Engineer: The target is an AIG2 family protein from Bacteroidota.

Target sequence: MTNLQDKVWYACYGSNILEERFLCYIKGGQPKGAKTTYEGCRNKTLPADNEDFYISSELYFAKESNNWDNGGVAFVRTLFEPQASTIGRIYLVTKGQLIDIARQETNTKTELTIDFDKAINDSSYILKRPSWYGNLLYLGRQNEYPIFTLTNENDLQPFTKPNKNYIKTISKGIKEAHNFDDKTIFEYLKTKGGIKDNYTDQELIEIINE

Starting binder: MTDEELEKVVLEYAEEYPGSNPPTWLMKMLKENGPEEFKEALAGMTIQEFNKKYDSMTVKELIEELKKIREKRK

Co-folded model of the target and the binder:
Amino acid sequence: MTNLQDKVWYACYGSNILEERFLCYIKGGQPKGAKTTYEGCRNKTLPADNEDFYISSELYFAKESNNWDNGGVAFVRTLFEPQASTIGRIYLVTKGQLIDIARQETNTKTELTIDFDKAINDSSYILKRPSWYGNLLYLGRQNEYPIFTLTNENDLQPFTKPNKNYIKTISKGIKEAHNFDDKTIFEYLKTKGGIKDNYTDQELIEIINE
Amino acid sequence: MTDEELEKVVLEYAEEYPGSNPPTWLMKMLKENGPEEFKEALAGMTIQEFNKKYDSMTVKELIEELKKIREKRK
């Protein structure tokens, strides 16, 4: 029987790097400027910890999200890529909270069961099909706790242009979690599928500098 | 990098990240210290394949694996 109070790391690599946005998935609420109001977790206890973190799979943007003016949203590939250094943040939450985050990310209205031992063993555990974020991906352990993220089960094509506010939110999150300067964030984002061919350097710099 | 230098670096990272395992710190270690040849040997794996191999390695097993990778590339 899974103990839902056991702790796990949840890794974010998109807009939820920014803590104020992530906390809406925990406590409920509407992030500033967002169209969606999140119900939050059943357990509304704040994350016990958070840390900067790097994911060894490439960040890209795909799909067309109604929440972001039909712009692309962030995914990570399921391929291990030694040169990838996807900037993220991990939050120490309970297993019950991770289940409820996954319900919100997959728009699942019913109870969701996760076999965490199987998720660790297989590294990829499919929560819902079809779903944008229905692949629970195991990334290793930190401080004895397993690390999970949510992505697609496939490496999606085509890449799509994320909207300016989505990029700005990611940039703010990165600054908060990693204390990187604007130049570092620009060099990071400008190479990513969905941004690379859809923003000039000057457009991207202006979004990040805001 | 010599065998002794490689062993020293792996032990330093394992001590810096107690309670963590190779998938979380190995790439940081290789990026900061390691020759590019290890990156080529690790490339092309799925995350499942990488975790299956490295997730449960002891520090000693990892050192021996990295030495094997370096030997094959000479």
């Amino acid at each position: 029987m899974t103990n839902l109070q056991d702790k796990v790391w949840y890794a974010c690599y998109g807009s939820n790097i920014l803590e104020e946005r992530f906390l809406c998935y925990i406590k409920g609420g509407q992030p500033k400027g967002a169209k969606t109001t999140y119900e939050g977790c059943r357990n509304k206890t704040l994350p016990a910890d958070n840390e900067d973190f790097y994911i060894s799979s490439e960040l890209y943007f795909a799909k067309e999200s109604n929440n972001w003016d039909n712009g692309g949203v962030a995914f990570v590939r399921t391929l291990f890529e030694p040169q990838a250094s996807t900037i993220g943040r991990i939050y120490l939450v309970t297993k019950g909270q991770l289940i409820d985050i996954a319900r919100q990310e997959t728009n699942t209205k019913t109870e969701l069961t996760i076999d965490f031992d199987k998720a660790i063993n297989d590294s990829s555990y499919i929560l819902k099909r079809p779903s944008w974020y229905g692949n629970l991906l195991y990334l290793g352990r930190q401080n004895e706790y397993p690390i999970f993220t949510l992505t697609n089960e496939n490496d999606l094509q085509p890449f799509t242009k994320p909207n300016k506010n989505y990029i700005k939110t990611i940039s703010k999150g990165i600054k908060e979690a990693h204390n990187f300067d604007d130049k570092t964030i620009f060099e990071y984002l400008k190479t990513k599928g969905g941004i690379k061919d859809n923003y000039t350097d000057q457009e991207l710099i202006e979004i990040i500098n805001e | 990098m010599t065998d002794e230098e490689l062993e020293k670096v792996v032990l330093e990272y394992a001590e810096e990240y107690p309670g963590s395992n190779p998938p979380t710190w190995l790439m940081k270690m290789l990026k900061e210290n390691g020759p590019e040849e290890f990156k080529e040997a690790l490339a092309g794996m799925t995350i499942q394949e990488f975790n299956k191999k490295y997730d449960s390695m002891t520090v000693k097993e990892l050192i021996e694996e990295l030495k094997k990778i370096r030997e094959k590339r000479k």

Analyst: Every complex here is modeled, and every binding outcome is a prediction drawn from those models rather than a measurement.

Engineer: The first trial makes Ile47→Phe and Phe50→Ile in the binder's third helix. What happens?

Analyst: Ile47 lies against target Thr78, Leu79 and Phe80, and Phe50 also meets Phe80. The pair is predicted to impair binding. Phe47 additionally reaches target Ser57, Leu137 and Leu139, but that may not offset losing the ring at 50. The starting design remains the template for further mutations.

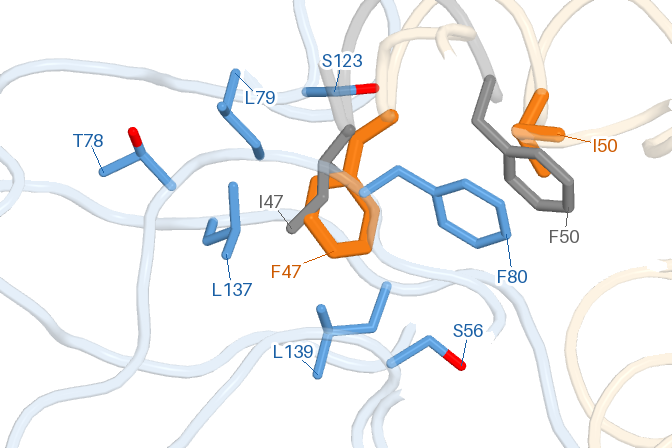
Ile47→Phe and Phe50→Ile near target Thr78, Phe80 and Leu139, with old side chains gray, new ones orange and target residues blue. Only one of the repeated predictions is pictured each time, with dashes for its possible hydrogen bonds; some don't hold up in repeat predictions, and the text doesn't count them.

Engineer: What about Pro18→Asp, Phe50→Leu and Asp55→Glu?

Analyst: Pro18 grazes target Asn143, Phe50 meets Phe80, and Asp55 hydrogen-bonds to Tyr138 and forms a salt bridge with Arg141. Affinity is expected to fall sharply. No reliable binding arrangement emerges, so the cause is unclear.

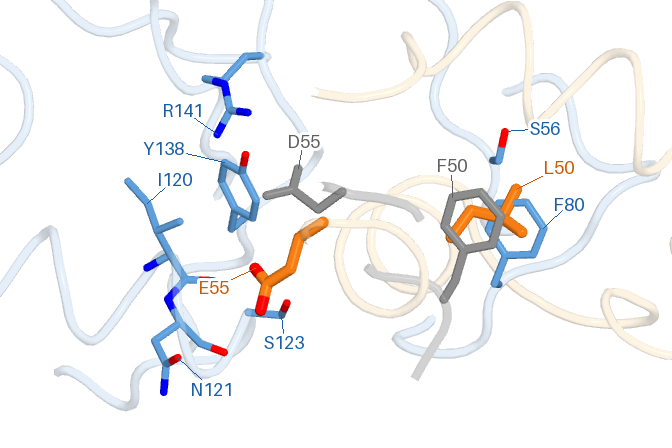
Asp55→Glu and Phe50→Leu, overlaid on the template's pose, near target Phe80, Tyr138 and Arg141.

Engineer: And Asn21→Gln with Gln48→Met?

Analyst: These residues hydrogen-bond to the backbones of target Arg141 and Asp122, respectively. Replacing them is predicted to be very damaging. The binder's placement becomes uncertain, perhaps because glutamine overshoots and methionine cannot donate Gln48's bond.

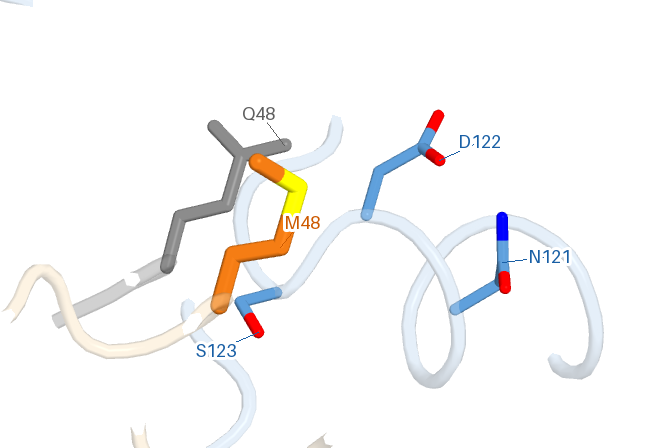
Gln48→Met beside target Asn121, Asp122 and Ser123.

Engineer: How do Thr24→Ser and Leu42→Ile fare?

Analyst: Thr24, in the second helix, bonds to target Arg141's backbone, while Leu42, in a loop, brushes Phe80 and Pro82. Together the mutations are predicted to impair binding severely. The model settles on no clear complex, leaving the contribution of each unknown.

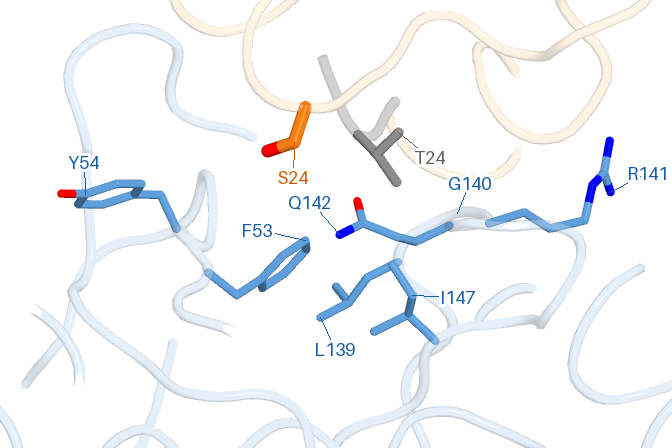
Thr24→Ser, overlaid on the template's pose, near target Phe53, Arg141 and Ile147.

Engineer: Suppose we take Leu42→Arg, Thr46→Tyr and Phe50→Leu.

Analyst: Leu42 and Thr46 skim the target loop around Phe80, which Phe50 rests against. This set is expected to reduce affinity greatly. There is no dependable geometry to inspect, though a charge may sit poorly beside that nonpolar patch.

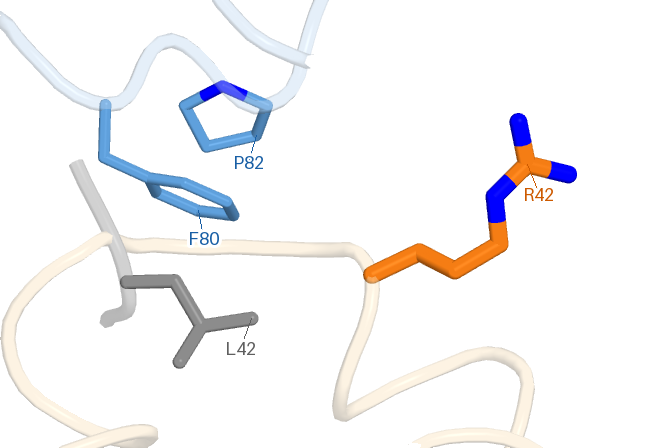
Leu42→Arg, overlaid on the template's pose, by target Phe80 and Pro82.

Engineer: What of Lys31→Arg, Thr46→Ile and Ile47→Val?

Analyst: Lys31 hydrogen-bonds to target Ser85, Thr46 skirts residues 78–80, and Ile47 lies against them, pairing backbones with Thr78. The trial is predicted to be highly damaging. Docking becomes doubtful, possibly because valine fills less of that surface.

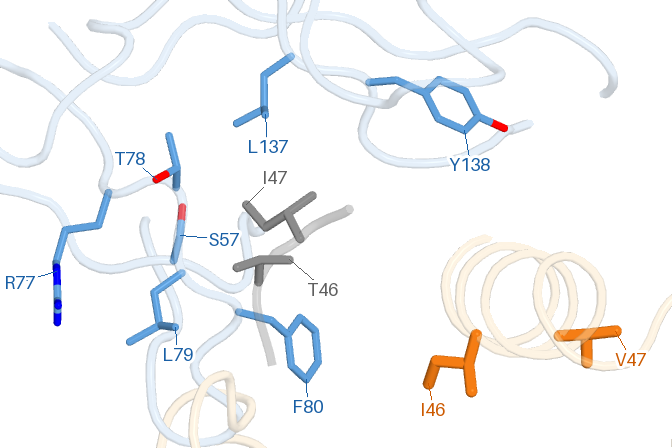
Ile47→Val and Thr46→Ile, overlaid on the template's pose, along target Thr78, Leu79 and Phe80.

Engineer: Next come Leu11→Lys, Asn21→Ser and Lys39→Gln.

Analyst: Leu11 has no lasting target contact, Asn21 bonds to target Arg141's backbone, and Lys39 leans on Pro82. These mutations are predicted to improve binding. Ser21 keeps its bond and adds backbone pairing with Arg141, while Gln39 hydrogen-bonds to target Gln83. The shorter serine may let the chains approach, although credit cannot be divided. All three enter the template.

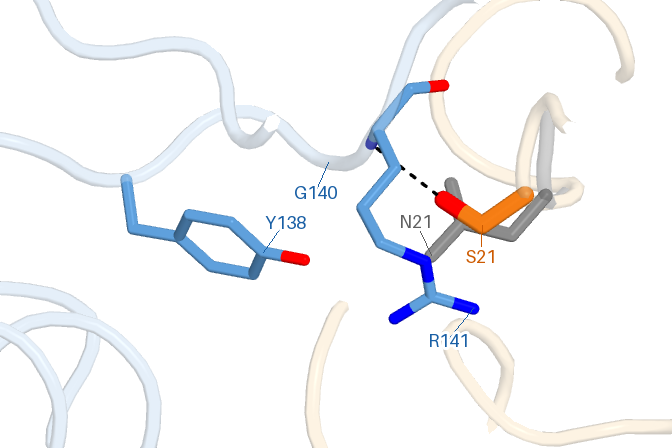
Asn21→Ser near target Tyr138, Gly140 and Arg141.

Engineer: What do Trp25→Tyr and Asn51→Val do?

Analyst: Trp25 does not steadily touch the target. Asn51, in the third helix, hydrogen-bonds to target Ser123 and Tyr138's backbone. The pair is expected to enhance affinity. Val51 gives up those bonds to nestle against Ser123, Tyr138 and Leu139. A nonpolar group plausibly suits these aromatic and aliphatic neighbors, though Tyr25 could contribute indirectly. Both carry forward.

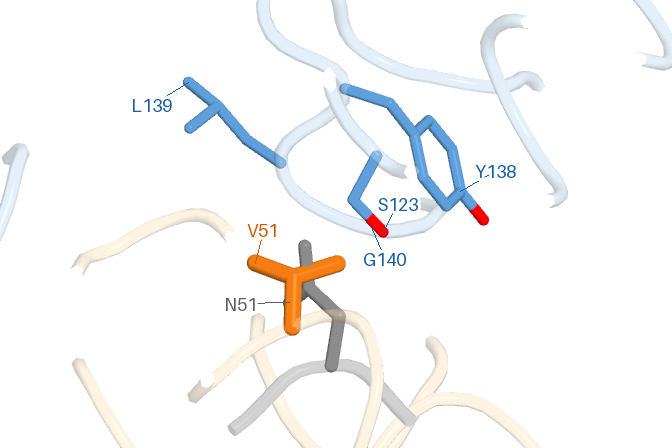
Asn51→Val among target Ser123, Tyr138 and Leu139.

Engineer: And Glu36→Leu with Phe50→Tyr?

Analyst: Glu36 has no stable target partner, and Phe50 meets target Phe80. The mutations are predicted to be tolerated, leaving binding about unchanged. Tyr50 still meets Phe80, suggesting that either aromatic ring serves. Neither mutation is kept.

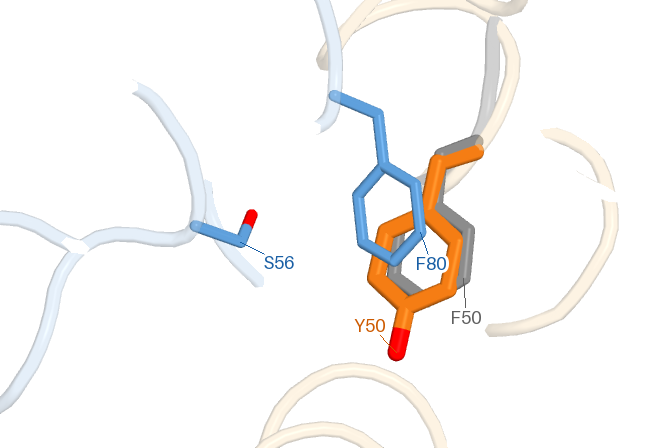
Phe50→Tyr near target Ser56 and Phe80.

Engineer: How about Met45→Phe and Phe50→Thr?

Analyst: Both original residues touch target Phe80, and Met45 also pairs backbones with it. Binding is predicted to be badly impaired. No trustworthy complex forms, but small, polar threonine seems a poor substitute for the ring.

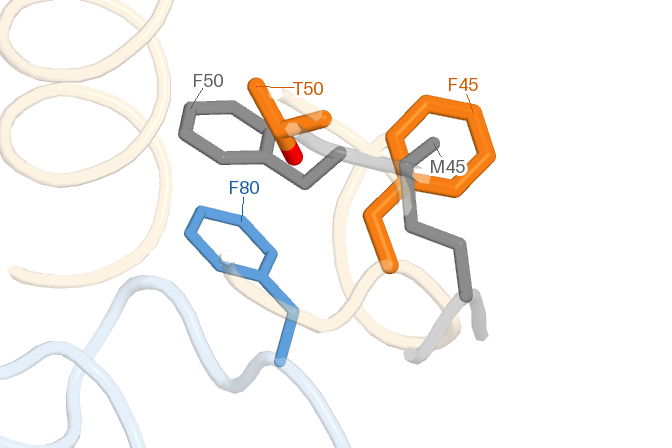
Met45→Phe and Phe50→Thr, overlaid on the template's pose, around target Phe80.

Engineer: Consider Ser21→Met, Met27→Ile and Ile47→Thr.

Analyst: Ser21 bonds to target Arg141, Met27 touches Ser56, and Ile47 meets Ser57 and Phe80. A steep loss of affinity is expected. The arrangement is unresolved, but methionine lacks serine's hydroxyl and threonine offers less nonpolar surface than isoleucine, so either could matter.

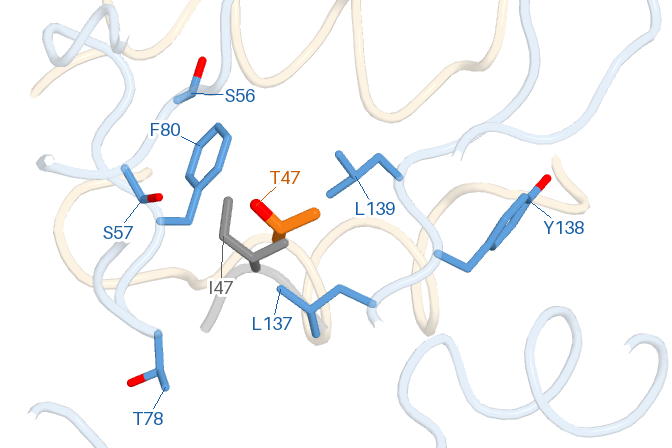
Ile47→Thr, overlaid on the template's pose, near target Ser57, Thr78 and Phe80.

Engineer: What happens with Ser21→Phe, Ile47→Val and Gln48→Lys?

Analyst: Ser21 and Ile47 hold those same contacts, while Gln48 bonds to target Asp122's backbone and touches Ser123 and Ser124. The combination is predicted to be severely damaging. The binder finds no convincing position. Phenylalanine may crowd the backbone pairing at 21, though the other mutations confound that reading.

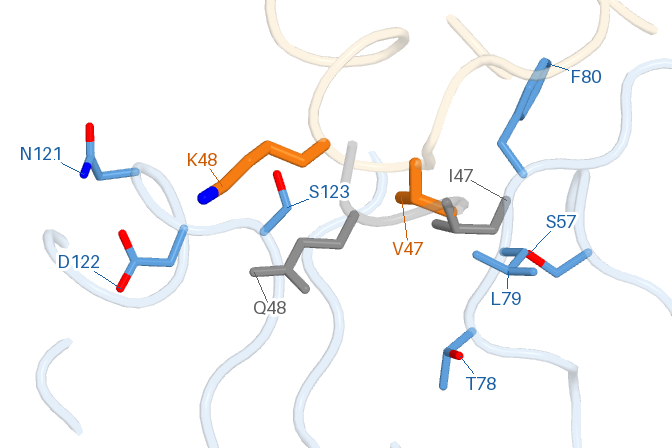
Ile47→Val and Gln48→Lys near target Thr78, Phe80 and Asp122.

Engineer: And Leu42→Ala with Ile47→Phe?

Analyst: Leu42 lightly contacts target Phe80 and Pro82, and Ile47 sits by Ser57 and Phe80, backbone-paired with Thr78. This trial is expected to reduce affinity substantially. Yet Ala42 meets Phe80, and Phe47 keeps the pairing while spreading onto target Ile55, Ser56 and Leu139. The contacts don't explain the loss.

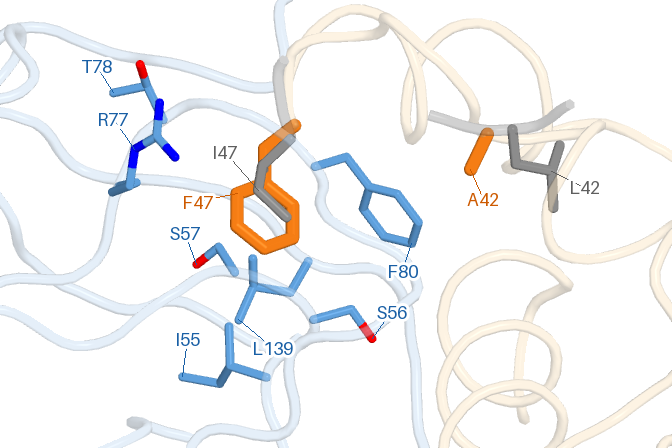
Ile47→Phe and Leu42→Ala near target Ile55, Thr78, Phe80 and Leu139.

Engineer: What about Asn33→Gln and Ala41→Gly?

Analyst: Neither original residue consistently touches the target. The pair is predicted to be advantageous. The replacements make no steady contact either, but binder Leu42 now rests on target Pro82, and Ile47 gains Thr78 and Leu137. Perhaps glycine's flexibility lets the loop settle. Both join the template.

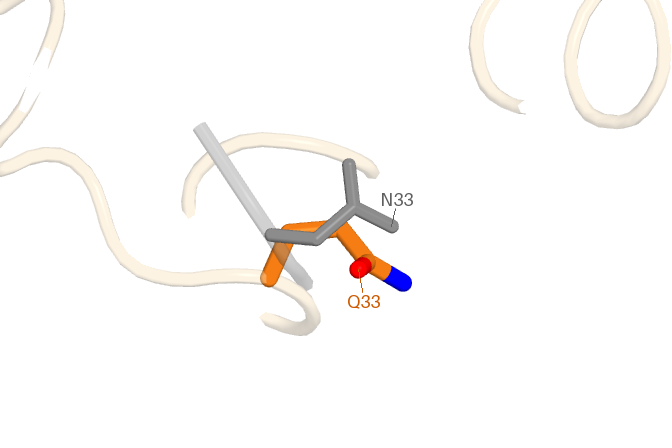
Asn33→Gln, with no target residue close enough to draw.

Engineer: How do Tyr17→Arg and Thr24→Ser fare?

Analyst: Tyr17, in a loop, grazes target Glu51 and Gln142. Thr24 bonds to Arg141's backbone and touches Ile147. Binding is predicted to improve. Arg17 forms a salt bridge with Glu51 and lies along Gln142 and Asn143, while binder Pro18 and Ser20 gain hydrogen bonds to Asn143. Ser24 keeps its bond but loses Ile147. Charge pairing probably helps, and serine's earlier loss alongside Leu42→Ile evidently depended on context. Both are retained.

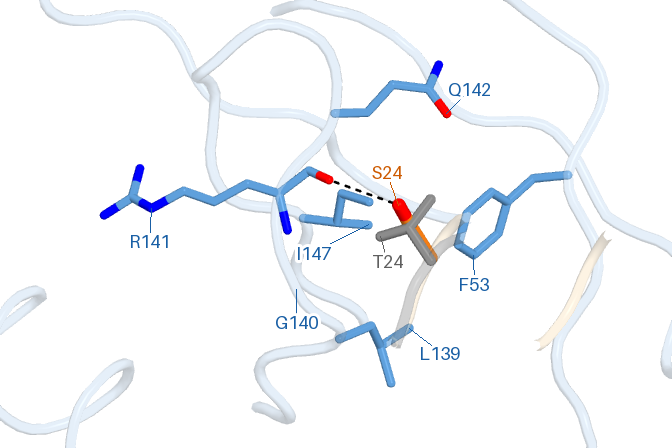
Thr24→Ser near target Gly140, Arg141 and Ile147.

Engineer: And Ile47→Tyr with Phe50→Ile?

Analyst: Ile47 touches target Ser57, Thr78, Phe80 and Leu137, and Phe50 meets Phe80. The mutations are predicted to impair binding heavily. Tyr47 adds a bond to target Ser56's backbone, and Ile50 still reaches Phe80, but binder Pro23, Met27 and Leu30 each lose a contact. Shifting bulk from 50 to 47 may unseat the second helix, so the template stays.

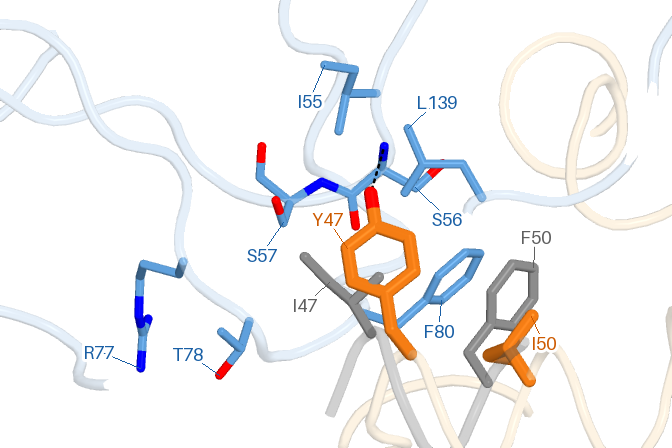
Ile47→Tyr and Phe50→Ile near target Ser56, Thr78 and Phe80.

Engineer: Which design is best overall?

Analyst: The template carrying Leu11→Lys, Tyr17→Arg, Asn21→Ser, Thr24→Ser, Trp25→Tyr, Asn33→Gln, Lys39→Gln, Ala41→Gly and Asn51→Val. It is predicted to bind far better than the start, with a confidently modeled interface.

Final binder: MTDEELEKVVKEYAEERPGSSPPSYLMKMLKEQGPEEFQEGLAGMTIQEFVKKYDSMTVKELIEELKKIREKRK

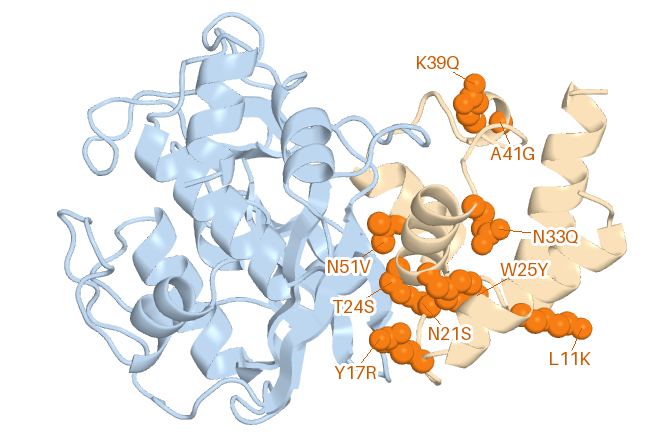
The final complex, with the target pale blue, the binder pale orange and side chains that differ from the start as orange spheres.

Engineer: So what does this target want from a binder?

Analyst: The predictions favor a loop that hydrogen-bonds along target residues 141–144, with small hydroxyl side chains at binder positions 21 and 24, and arginine at 17 facing target Glu51.

Around target Phe80, they favor isoleucine at binder 47 and an aromatic ring at 50, with Met45 and Ile47 pairing backbones with target Phe80 and Thr78. Binder Leu42 covers target Pro82. The third helix also does well with Gln48 bonding to target Asp122, a compact nonpolar valine at 51 against Tyr138 and Leu139, and Asp55 bonding to Tyr138.

They disfavor long or bulky residues at binder 21, nonaromatic ones at 50, and the replacements tried at 42, 47 and 48, even where aromatics at 47 touch more of the target. Since every trial combines mutations, these preferences remain inferences.